# Reading the interface of a minibinder for a response regulator

A lysine stands out in this binding site, a positive charge on a loop beside a strand and helices rich in greasy side chains. It belongs to the target, a DNA-binding response regulator from an unclassified Arsenophonus, possibly just one domain of it. Every structure here was computed, and every verdict on binding was inferred from those models without measurement.

Target: MYGPEVIRQIRKEGIKSYILILSFSANRIDVYNAIDAGANGYLLKNCELDMLLNSLKSAANGLPVFSNQIHQYLNNRHQYQDPLSSLTKREFEVLREIANGLKNREISKSLFISEETVKVHIRNLLKKLNVRSRLEASLVYMRAK

Starting minibinder, 67 residues: SAMEIVRRNFQAIKKEVIKILGKEISDKEFSDLLGGMPILSEDGLFSPKDVEKIAKALVLKYKELNN

Modelled complex:
Amino acid sequence: MYGPEVIRQIRKEGIKSYILILSFSANRIDVYNAIDAGANGYLLKNCELDMLLNSLKSAANGLPVFSNQIHQYLNNRHQYQDPLSSLTKREFEVLREIANGLKNREISKSLFISEETVKVHIRNLLKKLNVRSRLEASLVYMRAK
Amino acid sequence: SAMEIVRRNFQAIKKEVIKILGKEISDKEFSDLLGGMPILSEDGLFSPKDVEKIAKALVLKYKELNN
């Protein structure tokens, strides 16, 4: 079960305990999703043992606990724009299938559209994401996921 | 369920702390050590490697509190 979904269920039950996420992901969207779900701290798993100990002590006292990179994301959150928000529903579906490794013919079959329509959606989403390749587009998707 | 994930992480970390310390601790003692807070991975459950690292940090905390 995805960590933010676990957090939402805990909060839905009325539990107000401090919740700490320890994560490999330094992705902005993952951080914002965790905070919006109700996490009180977010640490990267690559922290050293002494930092983890000090963070656990701080969290036990109710203090916000964030790795430095995560702290920067929170400080400039108001400037962040979701890169996928400009995509139409179809463009998003095409991008998701690209990120899953599907080729245009397979996407065409999966979405019940022509390969020419798939190519149009790819051209448009590359332009909207300001990227030059399918690989770059899939990286944007994975970072935003 | 979300509470099952929290419980599984709690018990896994407690078991590792007991192993490192070489002595039994109660659920209450371990909860106090953890500060009464759920700790979660991005996938909900911690890997065994994550459990070991968290347990080592909590052992250090335990030793500070009992010296």
């Amino acid at each position: 079960m995805y960590g933010p979904e676990v957090i939402r269920q805990i909060r839905k039950e009325g539990i107000k305990s401090y919740i700490l996420i320890l994560s490999f992901s330094a992705n902005r969207i993952d951080v914002y999703n965790a905070i919006d779900a109700g996490a009180n701290g977010y640490l990267l798993k690559n922290c050293e043992l002494d930092m983890l100990l000090n963070s656990l002590k701080s969290a036990a006292n109710g203090l916000p606990v964030f790795s430095n990179q995560i702290h920067q994301y929170l400080n400039n959150r108001h400037q962040y724009q979701d890169p996928l928000s400009s995509l139409t529903k179809r463009e998003f579906e095409v991008l998701r299938e690209i990120a899953n490794g599907l080729k245009n013919r397979e996407i065409s079959k999966s979405l019940f559209i022509s390969e020419e329509t798939v190519k149009v959606h790819i051209r448009n989403l590359l332009k909207k994401l300001n990227v030059r390749s399918r690989l770059e587009a899939s990286l944007v998707y994975m970072r935003a996921k | 369920s979300a509470m099952e994930i929290v419980r599984r992480n709690f018990q896994a970390i407690k078991k590792e702390v007991i192993k490192i310390l070489g002595k039994e601790i109660s659920d209450k003692e371990f909860s106090d050590l953890l500060g009464g807070m759920p700790i979660l991975s991005e996938d909900g459950l911690f890997s065994p490697k994550d459990v070991e690292k968290i347990a080592k940090a909590l052992v250090l905390k335990y030793k500070e509190l009992n010296n």

The starting binder paired its short strand with the target's strand at L20 and L22. Its helix 1 lay near the target's V6 and Q9, and its helix 3 crossed the target's L49, L52, L53 and L56. The lysine, target K45, formed salt bridges with binder E42 and D50. A script made each variant by editing the current lead, initially this design. All edits refer to binder residues.

## The loops around the strand

The first variant, M37V with E42L, was expected to bind about as well as the start. The shorter valine lost the target's L20 and L56. The leucine gave up the salt bridge to target K45 but reached target Y2, P4 and D30, so gains may have offset losses. Neither edit was kept.

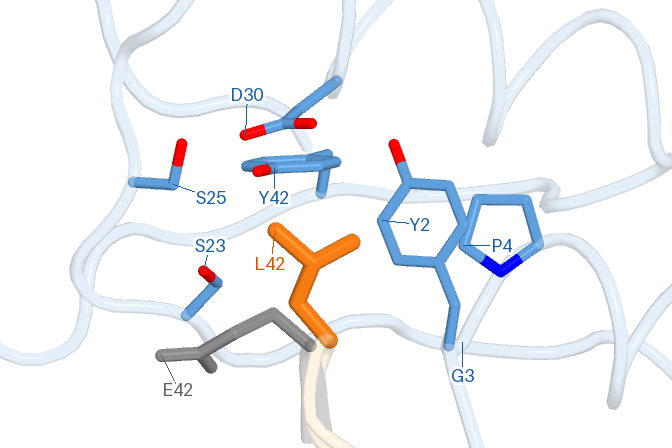
Binder edit E42L near target Y2, P4, S23 and D30, with the old side chain gray, the new one orange and target residues blue. These views use one predicted model apiece and draw its polar contacts as dashes; the description keeps to bonds found in a majority of the models.

With I5F and K61E, the expectation was a much weaker binder. In helix 1, I5 had rested against target M1, while K61 in helix 3 had touched target L53. The variant could not be placed reliably on the target, leaving no contacts to explain the drop.

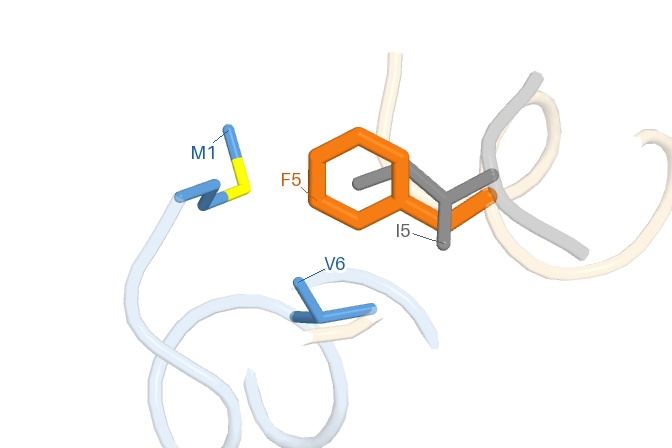
Binder edit I5F beside target M1 and V6.

Combining A2N, V6I, M37Y and K53R also gave a much weaker expected binder, with no trustworthy model of the complex. Binder M37 had nestled among target Y18, L20, L56 and A59, where a rigid tyrosine might fit poorly, but the other edits could equally have been responsible.

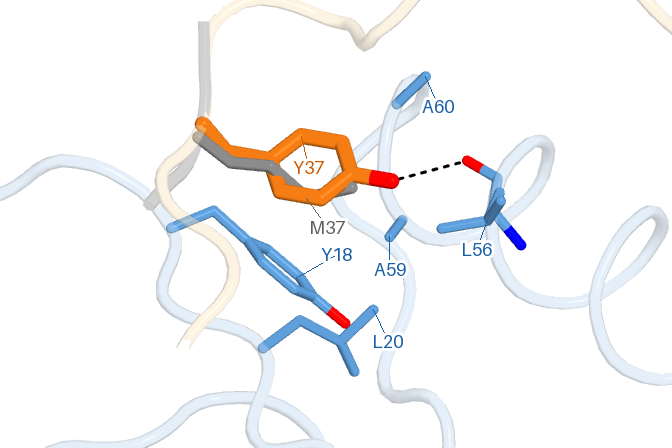
Binder edit M37Y among target Y18, L20, L56 and A59.

E42M with K53R left expected binding essentially unchanged. The methionine traded the salt bridge to target K45 for a broad patch including target Y2, P4, I21 and Y42. In helix 3, the arginine preserved lysine's hydrogen bonds to the backbone of target K45 and C47. The start remained the current lead.

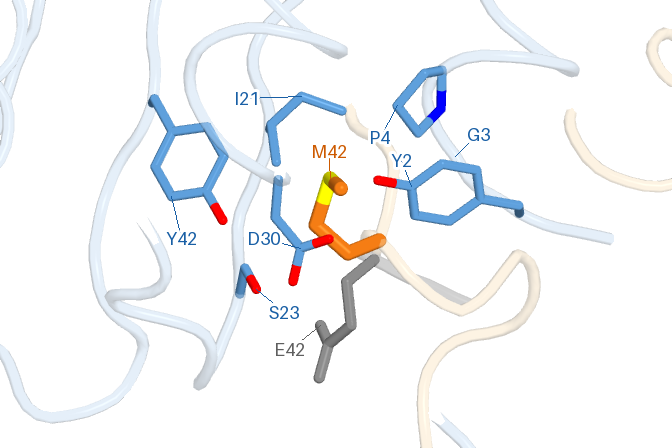
Binder edit E42M near target Y2, P4, I21 and Y42.

The pair L40I and E42D was expected to make a stronger binder. On the strand, the isoleucine kept the backbone pairing and added contact with target G3 and I7. The shorter acid retained the bridge to target K45 and gained hydrogen bonds to target L22, S23 and F24, while binder D43 also paired with that lysine. A better-fitted polar network may have helped, though the edits were not separated. This became the current lead.

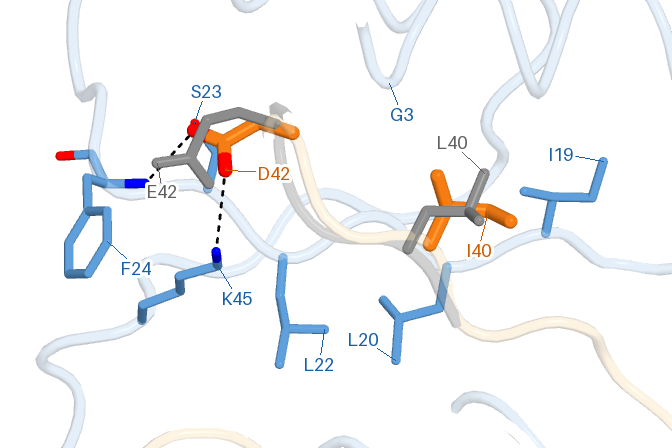
Binder edits L40I and E42D near target G3, L22, S23, F24 and K45.

A variant carrying E16K, D42E, D50E and K61F was expected to be neither stronger nor weaker, and was set aside. Binder E42 lost the bridge to target K45 and approached the like charge of target D30, but binder E50 maintained its own bridge to the lysine. The new phenylalanine reached target A60, and binder position 16 stayed clear of the target.

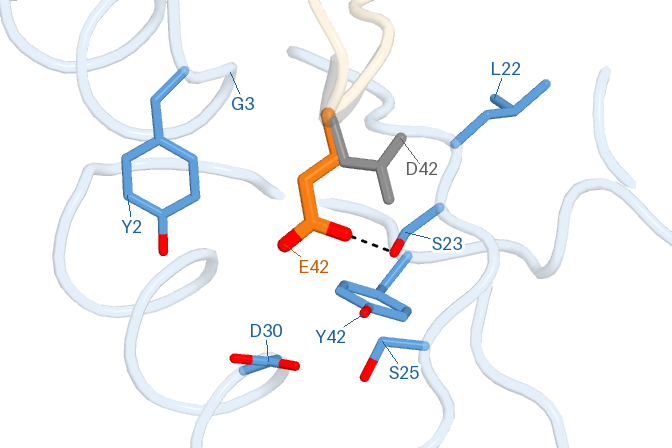
Binder edit D42E near target Y2, S23 and D30.

## Helix 3 and the neighboring loops

Together, I39V, K53M, L60M and E64R produced what was expected to be a far weaker binder. Methionine at binder position 53 could not donate side-chain hydrogen bonds to the backbone of target K45 and C47. Binder R64 replaced a salt bridge to target K57 with a meeting of positive charges. Either change could have hurt, whereas contacts at the other edited positions changed little.

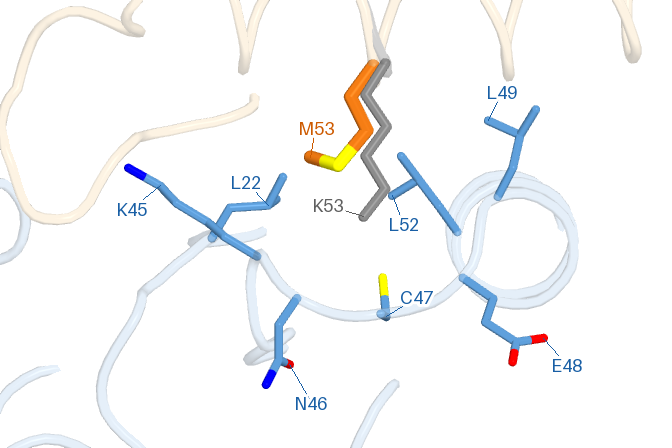
Binder edit K53M near target K45, C47 and L52.

M37V returned alongside D42I, and the result was expected to bind much more weakly. The valine again lost target L20 and L56. The isoleucine touched target Y2 and P4 but surrendered aspartate's bonds to target L22, S23, F24 and K45. The similar first variant had shown no drop, so perhaps the current lead had more to lose here, or isoleucine's branching suited the loop poorly.

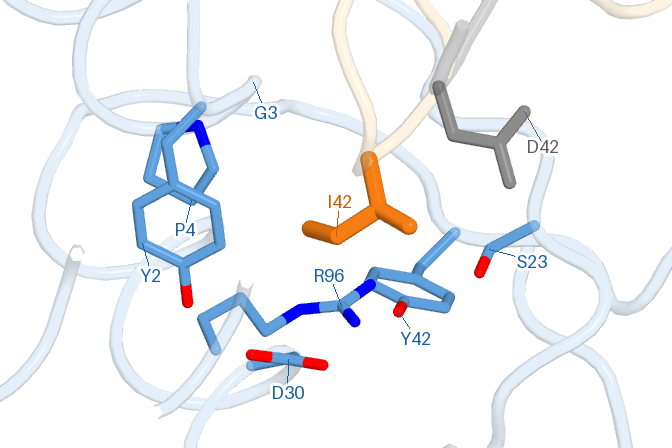
Binder edit D42I near target Y2, P4, S23 and D30.

## Along the paired strands

For P38I with D43E, the models pointed to a stronger binder. Proline has no backbone NH to donate, and replacing it extended the strand pairing to target Y18, while the new side chain met target I10 and S17. The glutamate kept the bridge to target K45 and reached target F24. The longer pairing was a plausible contributor, and both edits entered the current lead.

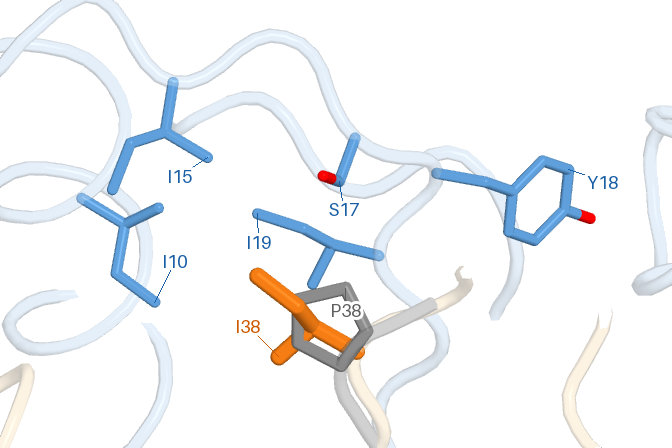
Binder edit P38I near target I10, S17, Y18 and I19.

The set A2H, I39K, D42E and I54V was expected to weaken binding sharply. No dependable complex emerged, so the cause remained uncertain. Binder I39 had skimmed target L20, L22 and L56, an unwelcoming place for a charge, and binder I54 had leaned on target L22. D42E had been tolerated in an earlier combination.

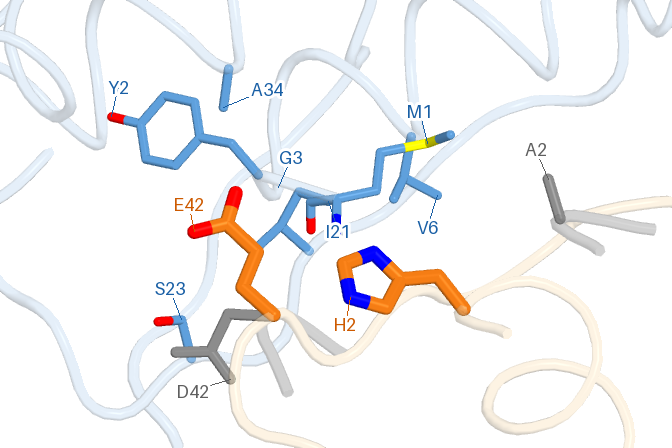
Binder edits D42E and A2H, with target Y2, G3, V6 and S23.

G35D plus I40F was expected to be a weaker binder. The loop aspartate touched target A60, and the phenylalanine added target I19 and I21. Elsewhere, binder M37 lost target L56 and binder D42 lost its hydrogen bond to target F24, suggesting that the ring's bulk may have displaced nearby parts of the binder.

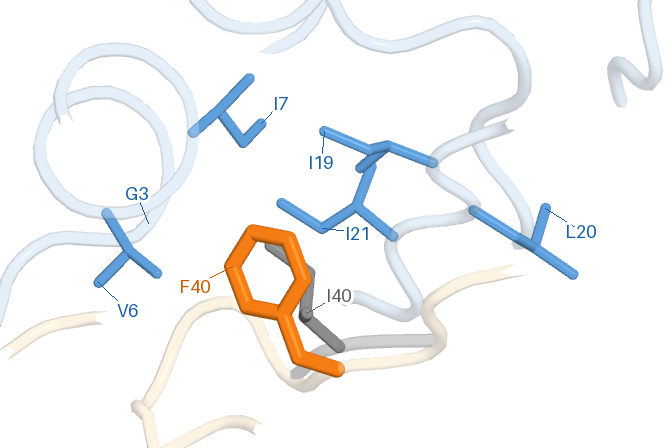
Binder edit I40F among target V6, I7, I19 and I21.

Expected binding held steady with I38L and K61E, and the current lead stood. The leucine preserved the pairing with target Y18 and L20, and the glutamate still lay against target K57. Tolerance of K61E here cast suspicion on I5F in the second variant, although the backgrounds differed.

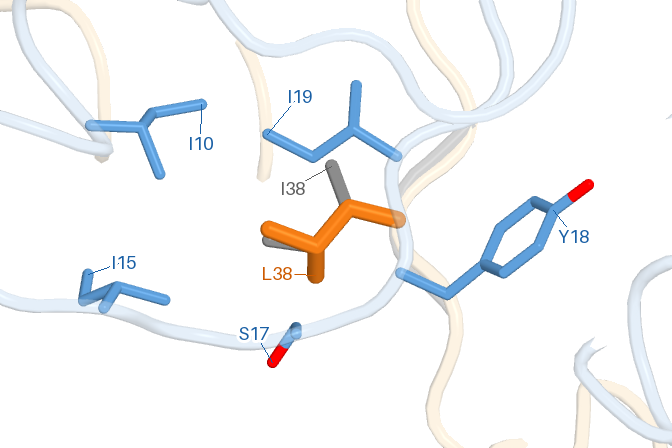
Binder edit I38L near target I10, S17 and I19.

## The flanking helices

I5N, S41N, A57K and L60Y added up to a much weaker expected binder. Binder N5 let go of target M1, and helix 1 lost other contacts, while binder N41 still hydrogen-bonded to target K45. The new lysine bridged to target D50 but lost target L52, and the tyrosine lost target L49. A long, charged residue may have been awkward where alanine had sat close against the target's leucines.

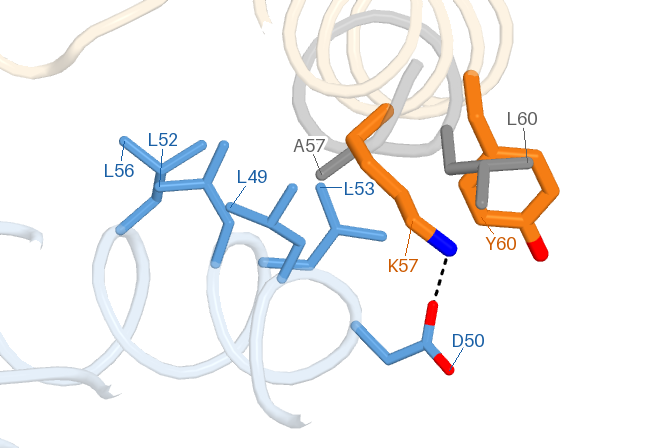
Binder edits A57K and L60Y near target L49, D50, L52 and L53.

The variant with E43N and L60F was expected to bind much like the current lead, which stayed. The asparagine gave up the bridge to target K45, and the phenylalanine retained target L53 but lost L49. Neither lost contact appeared essential.

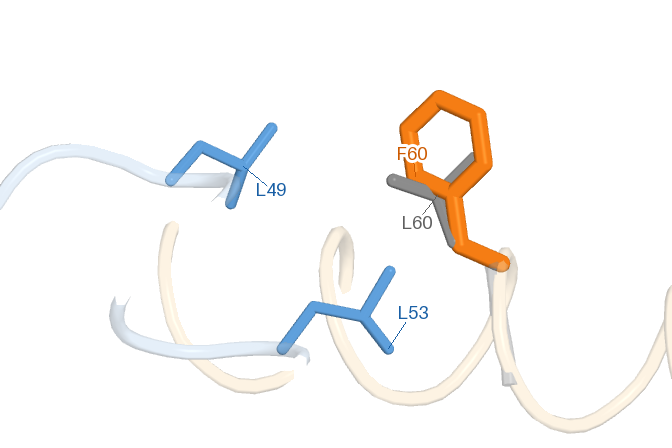
Binder edit L60F beside target L49 and L53.

A2V and L60V likewise brought no real change in expected binding, and were not retained. The valine in helix 1 added target I10 to its contacts with V6 and Q9, while the one in helix 3 lost target L49.

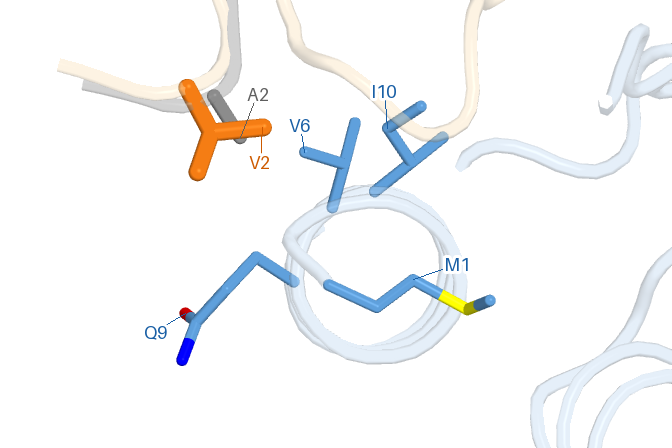
Binder edit A2V near target V6, Q9 and I10.

## The strand and the loop that follows it

A stronger binder was expected from I13F, I40L, D42M and F46W. The methionine spread across target Y2, P4, I21, A34 and Y42 while keeping backbone hydrogen bonds to target G3 and L22. Binder E43 now hydrogen-bonded to target S23 and still bridged to K45. The restored leucine contacted target V6, I19 and I21, the tryptophan lay against target L22 and K45, and binder F13 made no consistent contact.

Methionine at binder position 42 had brought no gain earlier, so any benefit probably depended on its neighbors. All four edits passed into the current lead.

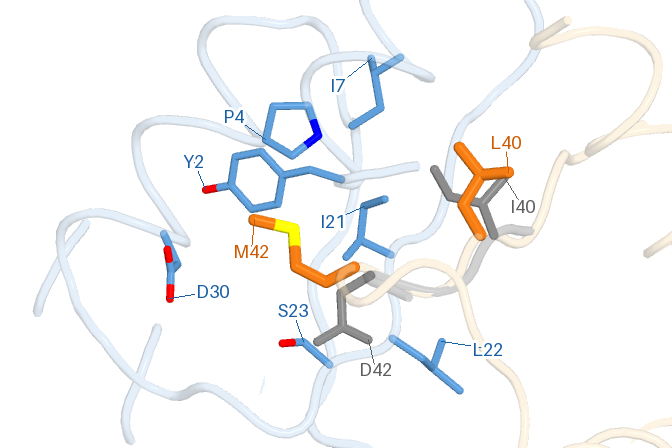
Binder edits D42M and I40L near target Y2, P4, I21, L22 and S23.

With I38M, L40F, E43K and A57G, the design was expected to be a far weaker binder. The strand pairing survived, but binder K43 lost glutamate's bonds to target S23, F24 and K45, and binder G57 only grazed the target's leucines. Glycine also tends to destabilize helices, and phenylalanine at binder position 40 had already accompanied a decline, so several causes were plausible.

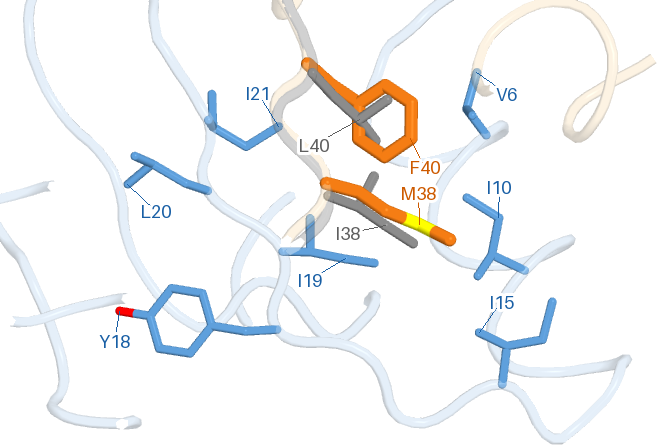
Binder edits L40F and I38M near target V6, I10, I19 and I21.

A2S with I38K was expected to bind about equally well, and was not adopted. The serine stayed against target V6 and Q9. The lysine lost target I10 and I19 but hydrogen-bonded to target S17 and kept the strand pairing, suggesting that the backbone mattered more here than a greasy side chain.

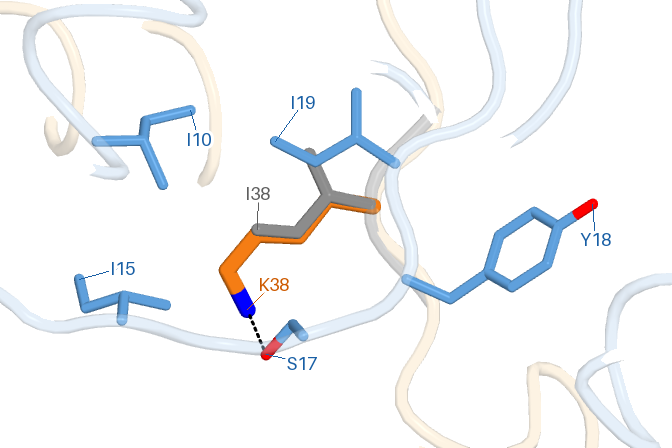
Binder edit I38K near target I10, S17 and I19.

The combination of E43L, I54V, A57G and L58E was expected to bind far more weakly, and yielded no credible placement on the target. It removed an acid beside target K45, trimmed side chains facing target L22, L52 and L53, and put a charge where leucine had met target L56. Their individual effects could not be separated.

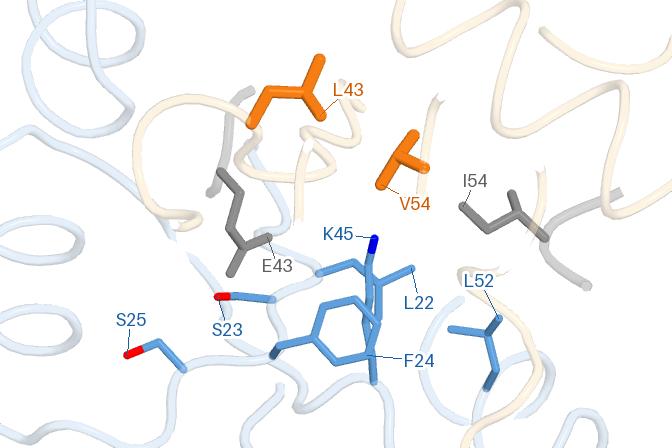
Binder edits E43L and I54V near target L22, S23, F24 and K45.

## What this target wants

The best design came from the variant with I13F, I40L, D42M and F46W. It differed from the start by I13F, P38I, E42M, D43E and F46W, had a confidently modelled interface, and was expected to be a much stronger binder.

Final minibinder: SAMEIVRRNFQAFKKEVIKILGKEISDKEFSDLLGGMIILSMEGLWSPKDVEKIAKALVLKYKELNN

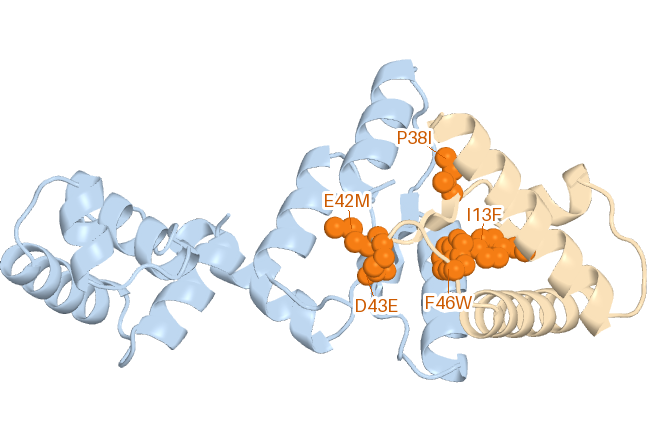
The final complex, with the target pale blue, the binder pale orange and side chains that differ from the start as orange spheres.

The predictions favored a binder strand paired with target Y18, L20 and L22. Binder position 38 did well with a backbone NH, whether from isoleucine, leucine or lysine. Position 40 suited leucine or isoleucine against target V6, and both variants with phenylalanine there declined.

In the binder's loop, the models favored either aspartate at 42, bonding to target S23 and K45, or methionine covering the patch around target Y2, P4 and I21. The best design combined that methionine with binder E43, W46 and D50 around target K45. Asparagine was tolerated at binder position 43, while lysine and leucine appeared only in much weaker predicted binders.

On helix 3, the predictions favored a hydrogen-bond donor at binder position 53, a small alanine at 57, and greasy I54 and L58 against the target's leucines, with E64 opposite target K57. Binder positions 2, 60 and 61 accepted several substitutions. Changes to binder I5, I39, I54 or A57 always accompanied large predicted losses and look best avoided, though none was tested alone.